The target is the [ribosomal protein bS18]-alanine N-acetyltransferase of Burkholderiales: MSLPATPQLRWSALRVDDLDALLAVENQCYSHPWTRGNFIDSMAMGYAMQLLWVDEALIGYFVAMQGVDELHLLNITVNPQHQRQGWAKVLLEQLRSWAVSVRAQAIWLEVRISNLRAQQIYLQFGFESVGLRKRYYPVSHVEREDAMVMRYLLPTTP

The starting design is a 93-residue minibinder: MEIDKEAAAERVRRRIREDPRFREQMGKFLRQILFLAERSRRGDYDGPPGRVFGYYILRIALGEDAEELTPEHYRAAVELAERLLEFIEEEYP

Computed backbone of the complex, before any changes:
């Protein structure tokens, strides 16, 4: 019996050479995607960034700003061709591991109030809703949408 | 919510003096936030990361989460960040 080999998971930092592949995914996922400049700025600021590859396909990525004793998740994205296969949880688990490694006490995020699926994924992972930010996300050049603010508390370490 | 910027700054300055790890992390964070605020002012950066800094600064300074911020809170947060970074750089060069 010859079962296929387990797909190789590979994590990488964002490099300039990866930007075209990353932007192709980003532009498919959002009506108001991050720009090339936004990702270049994130690299320059040294944000916590990881890309997930499986068999040379870009599965997803996250970008998080490291604050004081906490991380703020700025972008988490799963390639549309690979959604609904549990990859969001894999990305969140990796982000949590990063948060532990830097001794963060919490991870914060915003999510569109209309994005019920993402909200459910975050709740199931262990995030809780802690507030709103009015008119946070663009909808058009004249309309904006509220964001739900969510927080994941990490175990405290003496 | 109306922010007393001087009282907020003093609370954070006290912790900066008392906790070297907090001081180091705050310095890095403030530099990142001011970089984003400057780019936002010039129209160079307009994504969600440019909107996050107000909550971080005011929450750290207030010691509690704010549920909503106004444009005035944004301006106060940037002003606080500038004052706090100047304090750190002058007192702990």
């Amino acid at each position: 019996m010859s079962l296929p080999a387990t797909p190789q998971l590979r994590w990488s930092a964002l490099r300039v050479d990866d930007l075209d592949a990353l932007l192709a995914v980003e532009n498919q996922c959002y009506s108001h995607p991050w720009t090339r400049g936004n990702f270049i700025d994130s690299m320059a600021m040294g944000y916590a960034m990881q890309l997930l590859w499986v068999d040379e396909a870009l599965i997803g990525y996250f970008v998080a700003m490291q604050g004081v004793d906490e991380l703020h998740l700025l972008n988490i994205t799963v390639n549309p061709q690979h959604q609904r296969q549990g990859w969001a949880k894999v990305l969140l688990e990796q982000l949590r591991s990063w948060a532990v490694s830097v001794r963060a006490q919490a991870i914060w995020l915003e999510v569109r109030i209309s994005n019920l699926r993402a909200q459910q994924i975050y709740l199931q992972f262990g995030f809780e809703s802690v507030g709103l930010r009015k008119r946070y996300y663009p909808v058009s050049h004249v309309e904006r949408e509220d964001a739900m603010v969510m927080r994941y508390l990490l175990p405290t370490t003496p | 919510m109306e922010i007393d910027k001087e009282a907020a700054a003093e609370r954070v300055r006290r912790r900066i003096r008392e906790d070297p790890r907090f001081r180091e992390q705050m310095g890095k964070f403030l530099r990142q936030i001011l970089f984003l605020a400057e780019r936002s002012r010039r129209g160079d950066y307009d994504g969600p990361p440019g909107r996050v800094f107000g909550y971080y600064i005011l929450r750290i300074a207030l010691g509690e989460d704010a549920e909503e911020l106004t444009p005035e809170h944004y301006r106060a947060a940037v002003e606080l960040a500038e004052r706090l970074l100047e304090f750190i750089e002058e007192e702990y060069p």

The site spans a target helix bearing Asn38, Asp41, Ser42 and Met45, strands bearing Met65, Gln66, Glu70, His72, Leu74 and Arg133, and loops bearing Trp34, Tyr47, Val68 and Tyr136. All structures and outcomes described here are computed, and none has been measured.

The first mutant is p.Ile33Leu + p.Gly47His. Binder Ile33, in helix 2, rests on target Met65, while loop residue Gly47 has no steady partner. The pair is predicted to render the binder more potent. Leu33 leaves Met65, His47 grazes target Asn38, and binder Asp46 gains a salt bridge to target Arg144. Neither change can be credited alone, and both enter the working design.

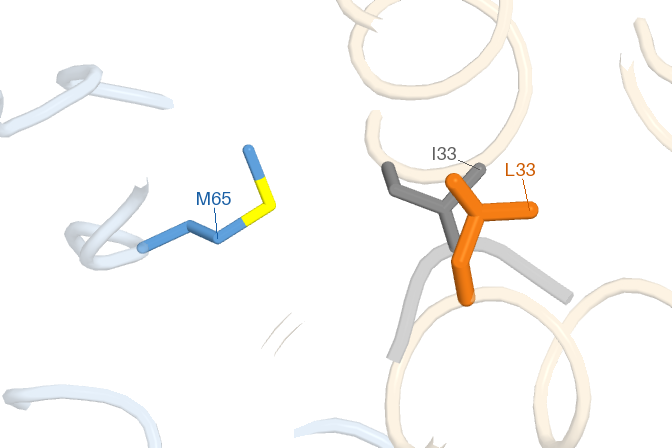
Binder p.Ile33Leu beside target Met65, with the old side chain gray, the new one orange and the target blue. Dashes in these pictures mark polar contacts in a single prediction; only those that persist from model to model count as bonds in the text.

In helix 3, p.Arg51Lys replaces an arginine that lies against target Tyr136 and hydrogen-bonds to its backbone. The modelled complex is about as stable as before, so Arg51 stays. Lysine keeps these contacts and the like charge near target Arg144, which suggests that either cation serves.

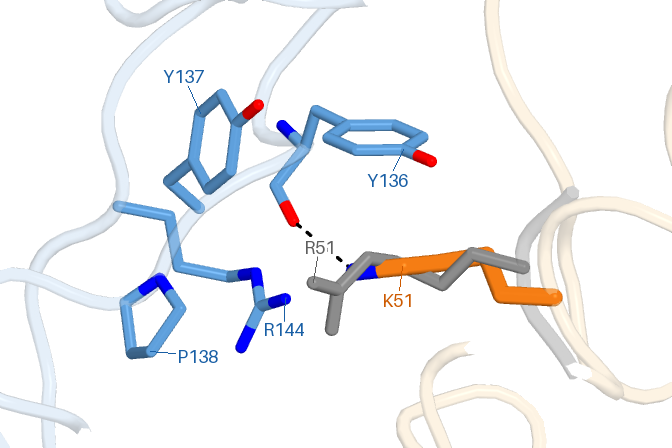
Binder p.Arg51Lys with target Tyr136 and Arg144.

Near the start of that helix, p.Pro49Ala removes a proline that touches target Trp34. The prediction is enhanced binding, and the change is kept. Ala49 meets target Tyr47 and Leu74, while binder Tyr45 gains hydrogen bonds to target Asn38 and Asp41. The smaller residue may let the preceding loop settle against the target helix.

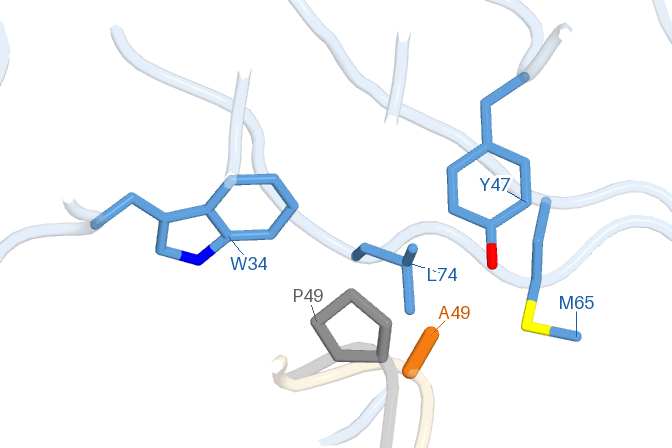
Binder p.Pro49Ala with target Trp34, Tyr47 and Leu74.

The adjacent proline, also on target Trp34, is replaced in p.Pro48Ala. This renders the binder less potent in the prediction, and Pro48 remains. Alanine still reaches Trp34, but binder His47 loses its hydrogen bonds to target Asn38 and Ser42. Proline's rigidity probably helps to position that histidine.

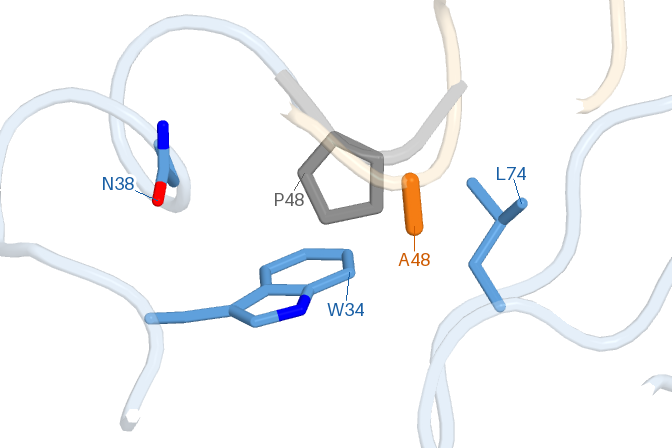
Binder p.Pro48Ala with target Trp34 and Asn38.

The mutant p.Tyr56Leu alters a helix 3 residue in contact with target Val68. Computed stability is essentially unchanged, and the working design keeps tyrosine. Leucine only brushes target Met65, Glu70 and His72, so the aromatic ring seems dispensable in this setting.

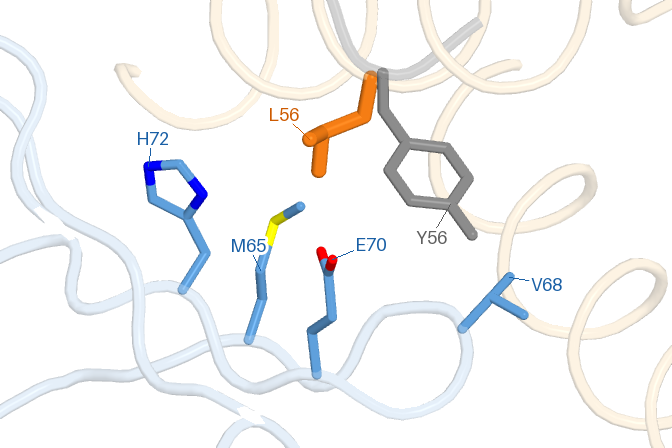
Binder p.Tyr56Leu with target Met65, Val68, Glu70 and His72.

From helix 2, binder Met26 also touches target Val68, and p.Met26Phe makes it aromatic. The change has little predicted effect on binding and is set aside. Phenylalanine lies against the same valine, apparently trading one hydrophobic contact for an equivalent one.

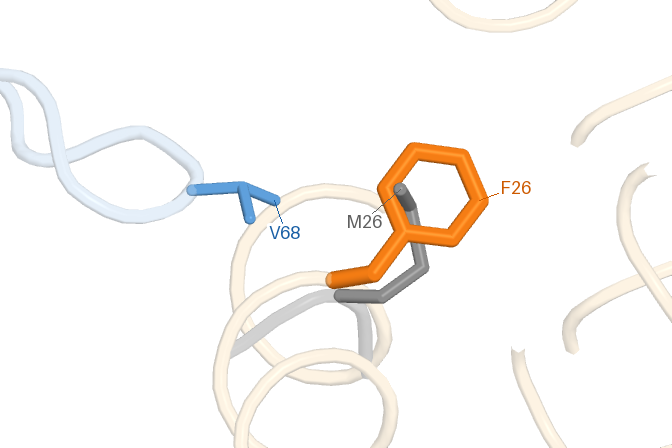
Binder p.Met26Phe beside target Val68.

One turn along, p.Phe29Asn replaces a ring that covers target Met65 and Gly67. The binder is predicted to become more potent, and Asn29 joins the working design. It hydrogen-bonds to the backbone of target Gln66, as binder Gln25 now does too. This strand seems better served by polar partners for its backbone than by a hydrophobic cover.

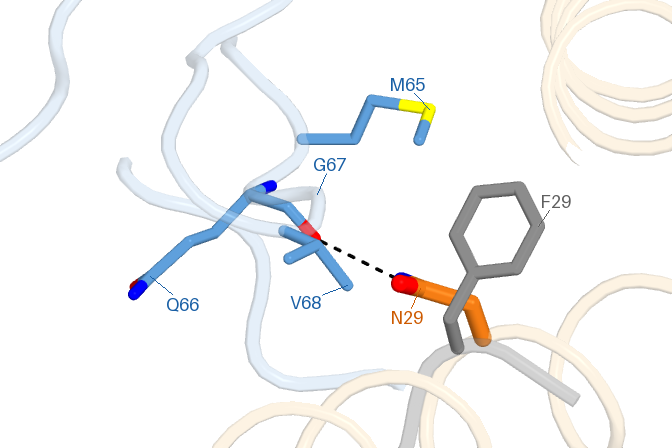
Binder p.Phe29Asn with target Met65, Gln66 and Gly67.

The mutant p.Gln32Asn + p.Asp65Ala shortens a helix 2 glutamine that touches target Met45 and bonds to its backbone, and removes a loop aspartate paired with target Arg133. It leaves the modelled complex about as stable and is not retained. Asn32 still touches Met45, but the hydrogen bond and salt bridge are gone, perhaps at little cost because water can replace them.

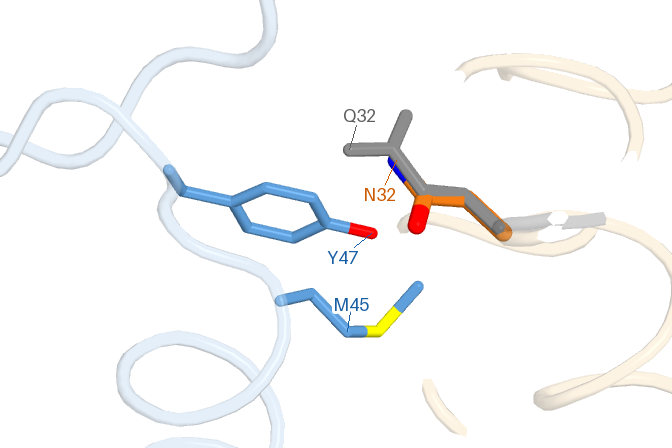
Binder p.Gln32Asn with target Met45 and Tyr47.

In helix 3, p.Ala49Lys + p.Val52Leu enlarges the alanine on target Tyr47 and Leu74 and the valine on target His72 and Leu74. The prediction is reduced binding, and neither change is kept. Lys49 forms a salt bridge with target Glu110, which Leu52 also reaches, but binder Asp46 and His47 lose their hydrogen bonds to target Asn38. The added bulk may displace the binder loop.

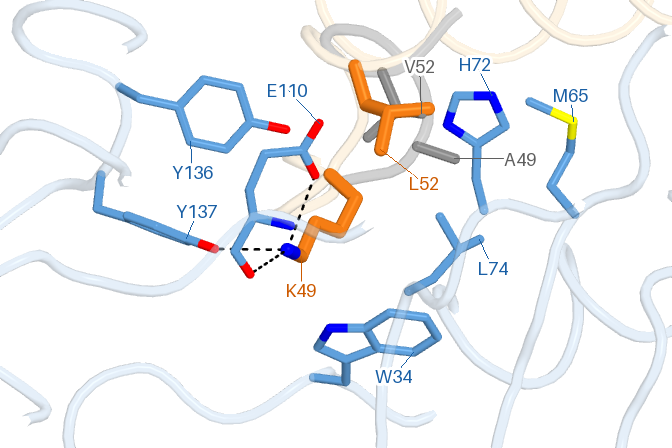
Binder p.Ala49Lys + p.Val52Leu with target His72, Leu74 and Glu110.

The change p.Met26His returns to a methionine that now only grazes target Val68. It renders the binder far less potent in the model, so Met26 stays. Histidine sits against Val68, while binder Gln25 loses its bond to the target Gln66 backbone. Since phenylalanine is tolerated, albeit alongside Phe29, polarity is a likelier cause than ring size.

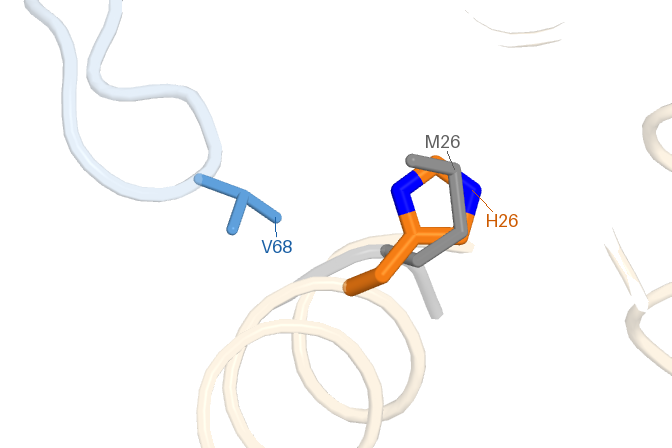
Binder p.Met26His beside target Val68.

In p.Val52Thr + p.Arg59Phe, the old valine rests on target His72 and Leu74, and the arginine, further along helix 3, pairs with target Glu70 and lies against Trp108. The predicted complex is greatly destabilized, and the mutant is dropped. Thr52 keeps valine's contacts and hydrogen-bonds to target Tyr136, whereas Phe59 finds no lasting partner. The lost salt bridge, a hydroxyl in hydrophobic surroundings, or both could be responsible.

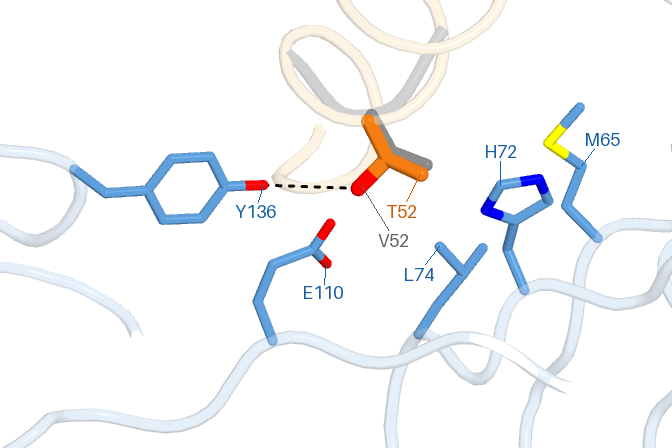
Binder p.Val52Thr with target His72, Leu74 and Tyr136.

The mutant p.Arg39Ser + p.Glu67Trp replaces a helix 2 arginine paired with target Asp41 and a loop glutamate bonded, backbone to backbone, to target Lys134. Binding is predicted to weaken, and the working design stands. Ser39 makes no steady contact, and Trp67 merely skims target Arg133. Losing either polar link could explain the result.

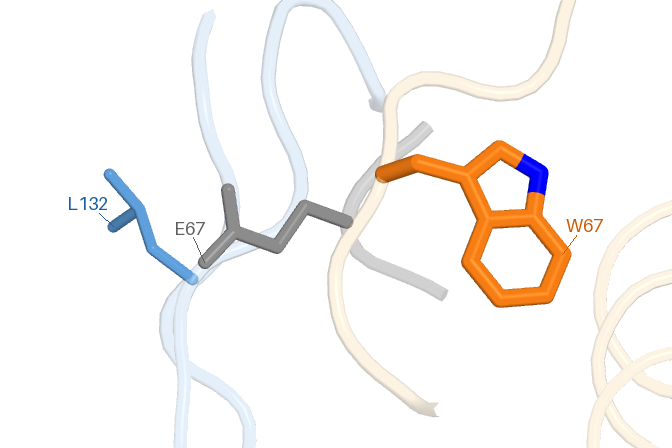
Binder p.Glu67Trp beside target Leu132.

In p.Ala49Tyr + p.Tyr55Glu, the alanine on target Tyr47 and Leu74 is changed together with a helix 3 tyrosine on target Arg133 and Tyr136. The binder is predicted to be much less potent, and both changes are discarded. Tyr49 hydrogen-bonds to target Trp34 and the Leu74 backbone, while Glu55 pairs with Arg133 but approaches the like charge of target Glu110. The binder loop loses bonds to target Asn38 and Ser42, again hinting at crowding from position 49, though repulsion may contribute.

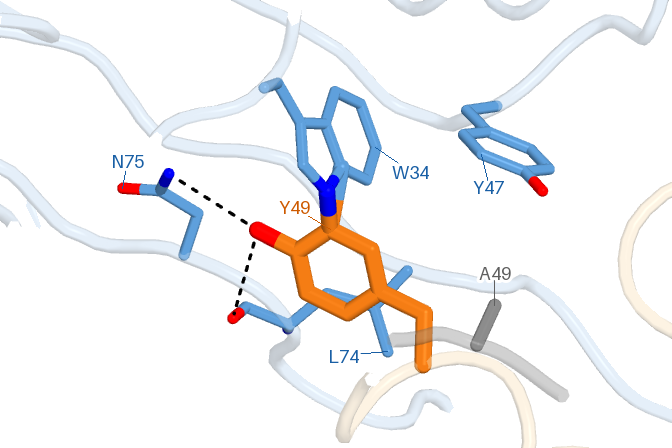
Binder p.Ala49Tyr with target Trp34, Tyr47 and Leu74.

The mutant p.Asn29Phe + p.Arg59His exchanges the asparagine bonded to the target Gln66 backbone and the arginine on target Glu70 and Trp108. It destabilizes the computed complex and is not adopted. Phe29 returns to target Met65 and Gly67, the bonds to Gln66 disappear, and His59 has no stable contact. The earlier comparison at position 29 suggests that the reversion contributes, but the share of His59 is unresolved.

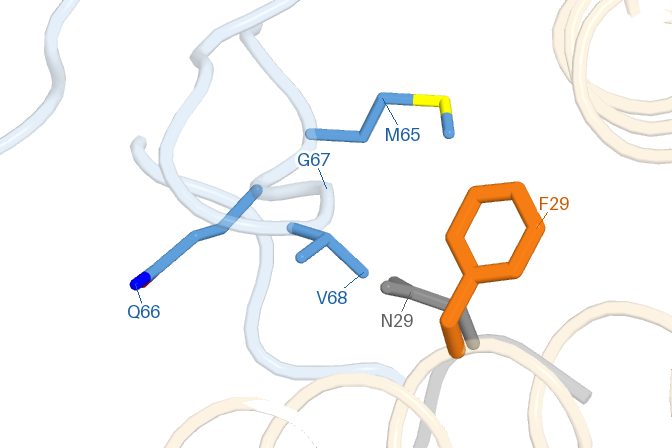
Binder p.Asn29Phe with target Met65, Gln66 and Gly67.

In helix 3, p.Phe53Leu replaces a ring lying against target Tyr47 and Met65. Predicted binding improves, and Leu53 enters the working design. Leucine keeps the Met65 contact, while binder Gln32 now touches and hydrogen-bonds to target Tyr47. The smaller side chain plausibly makes room for that pairing.

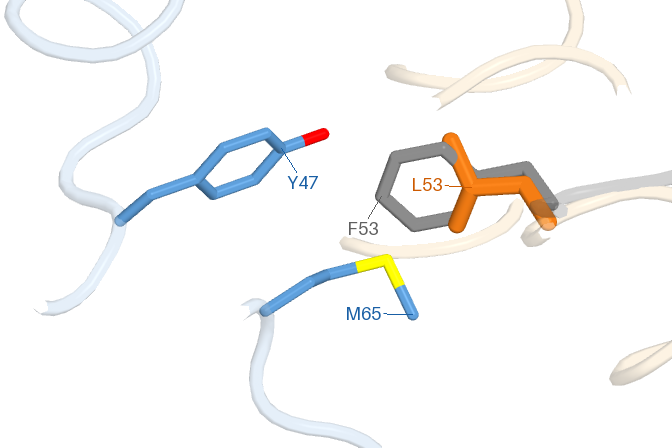
Binder p.Phe53Leu with target Tyr47 and Met65.

The mutant p.Phe35His + p.Leu69Glu alters a helix 2 ring that brushes target Asp41 and a loop leucine that touches target Arg133 and bonds to the backbones of Leu132 and Lys134. Modelled stability stays about level, and neither change is retained. His35 has no steady partner, while Glu69 keeps the backbone bonds and adds a salt bridge to Arg133. The main chain may matter most at position 69, although the two changes could offset each other.

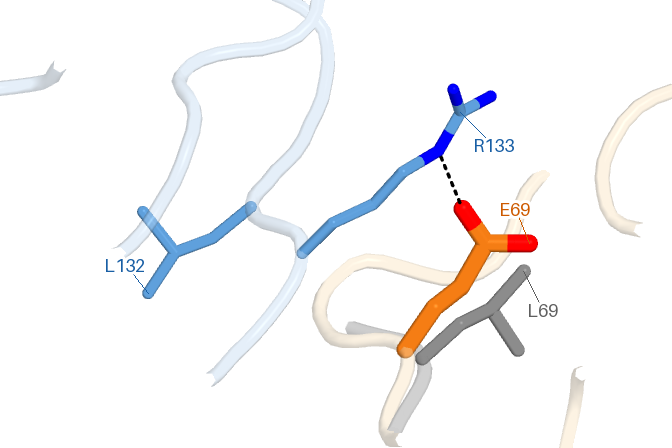
Binder p.Leu69Glu with target Leu132 and Arg133.

The highest-ranked design carries p.Ile33Leu + p.Gly47His + p.Pro49Ala + p.Phe29Asn + p.Phe53Leu. It is predicted to bind far better than the starting design, and its interface is modelled with confidence.

Its sequence is: MEIDKEAAAERVRRRIREDPRFREQMGKNLRQLLFLAERSRRGDYDHPAGRVLGYYILRIALGEDAEELTPEHYRAAVELAERLLEFIEEEYP

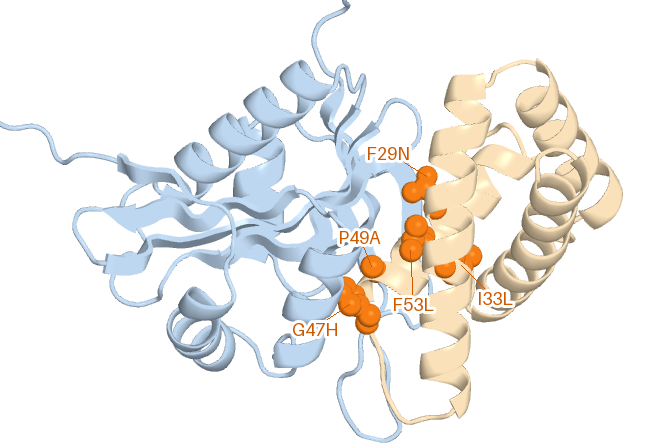
The whole final complex, with the target pale blue, the binder pale orange and side chains that differ from the start as orange spheres.

The predictions favor a binder that offers polar partners to the target's backbone and compact side chains to its hydrophobic surface. In helix 2, the amides of binder Gln25 and Asn29 meet the target Gln66 backbone, position 26 is best kept hydrophobic, and Arg39 pairs with target Asp41. Binder Tyr45, Asp46 and His47 hydrogen-bond to the target helix around Asn38, apparently supported by Pro48. Helix 3 does best with alanine at 49 and leucine at 53, and the binder backbone at 67 and 69 pairs with target Leu132 and Lys134. Binder Arg39, Val52, Tyr55, Arg59 and Glu67 appear worth keeping, although their evidence comes only from paired changes. The predictions disfavor histidine at 26, phenylalanine at 29, alanine at 48 and probably bulk at 49, and they do not reward mutants that gain salt bridges while giving up hydrogen bonds to target Asn38 or Gln66.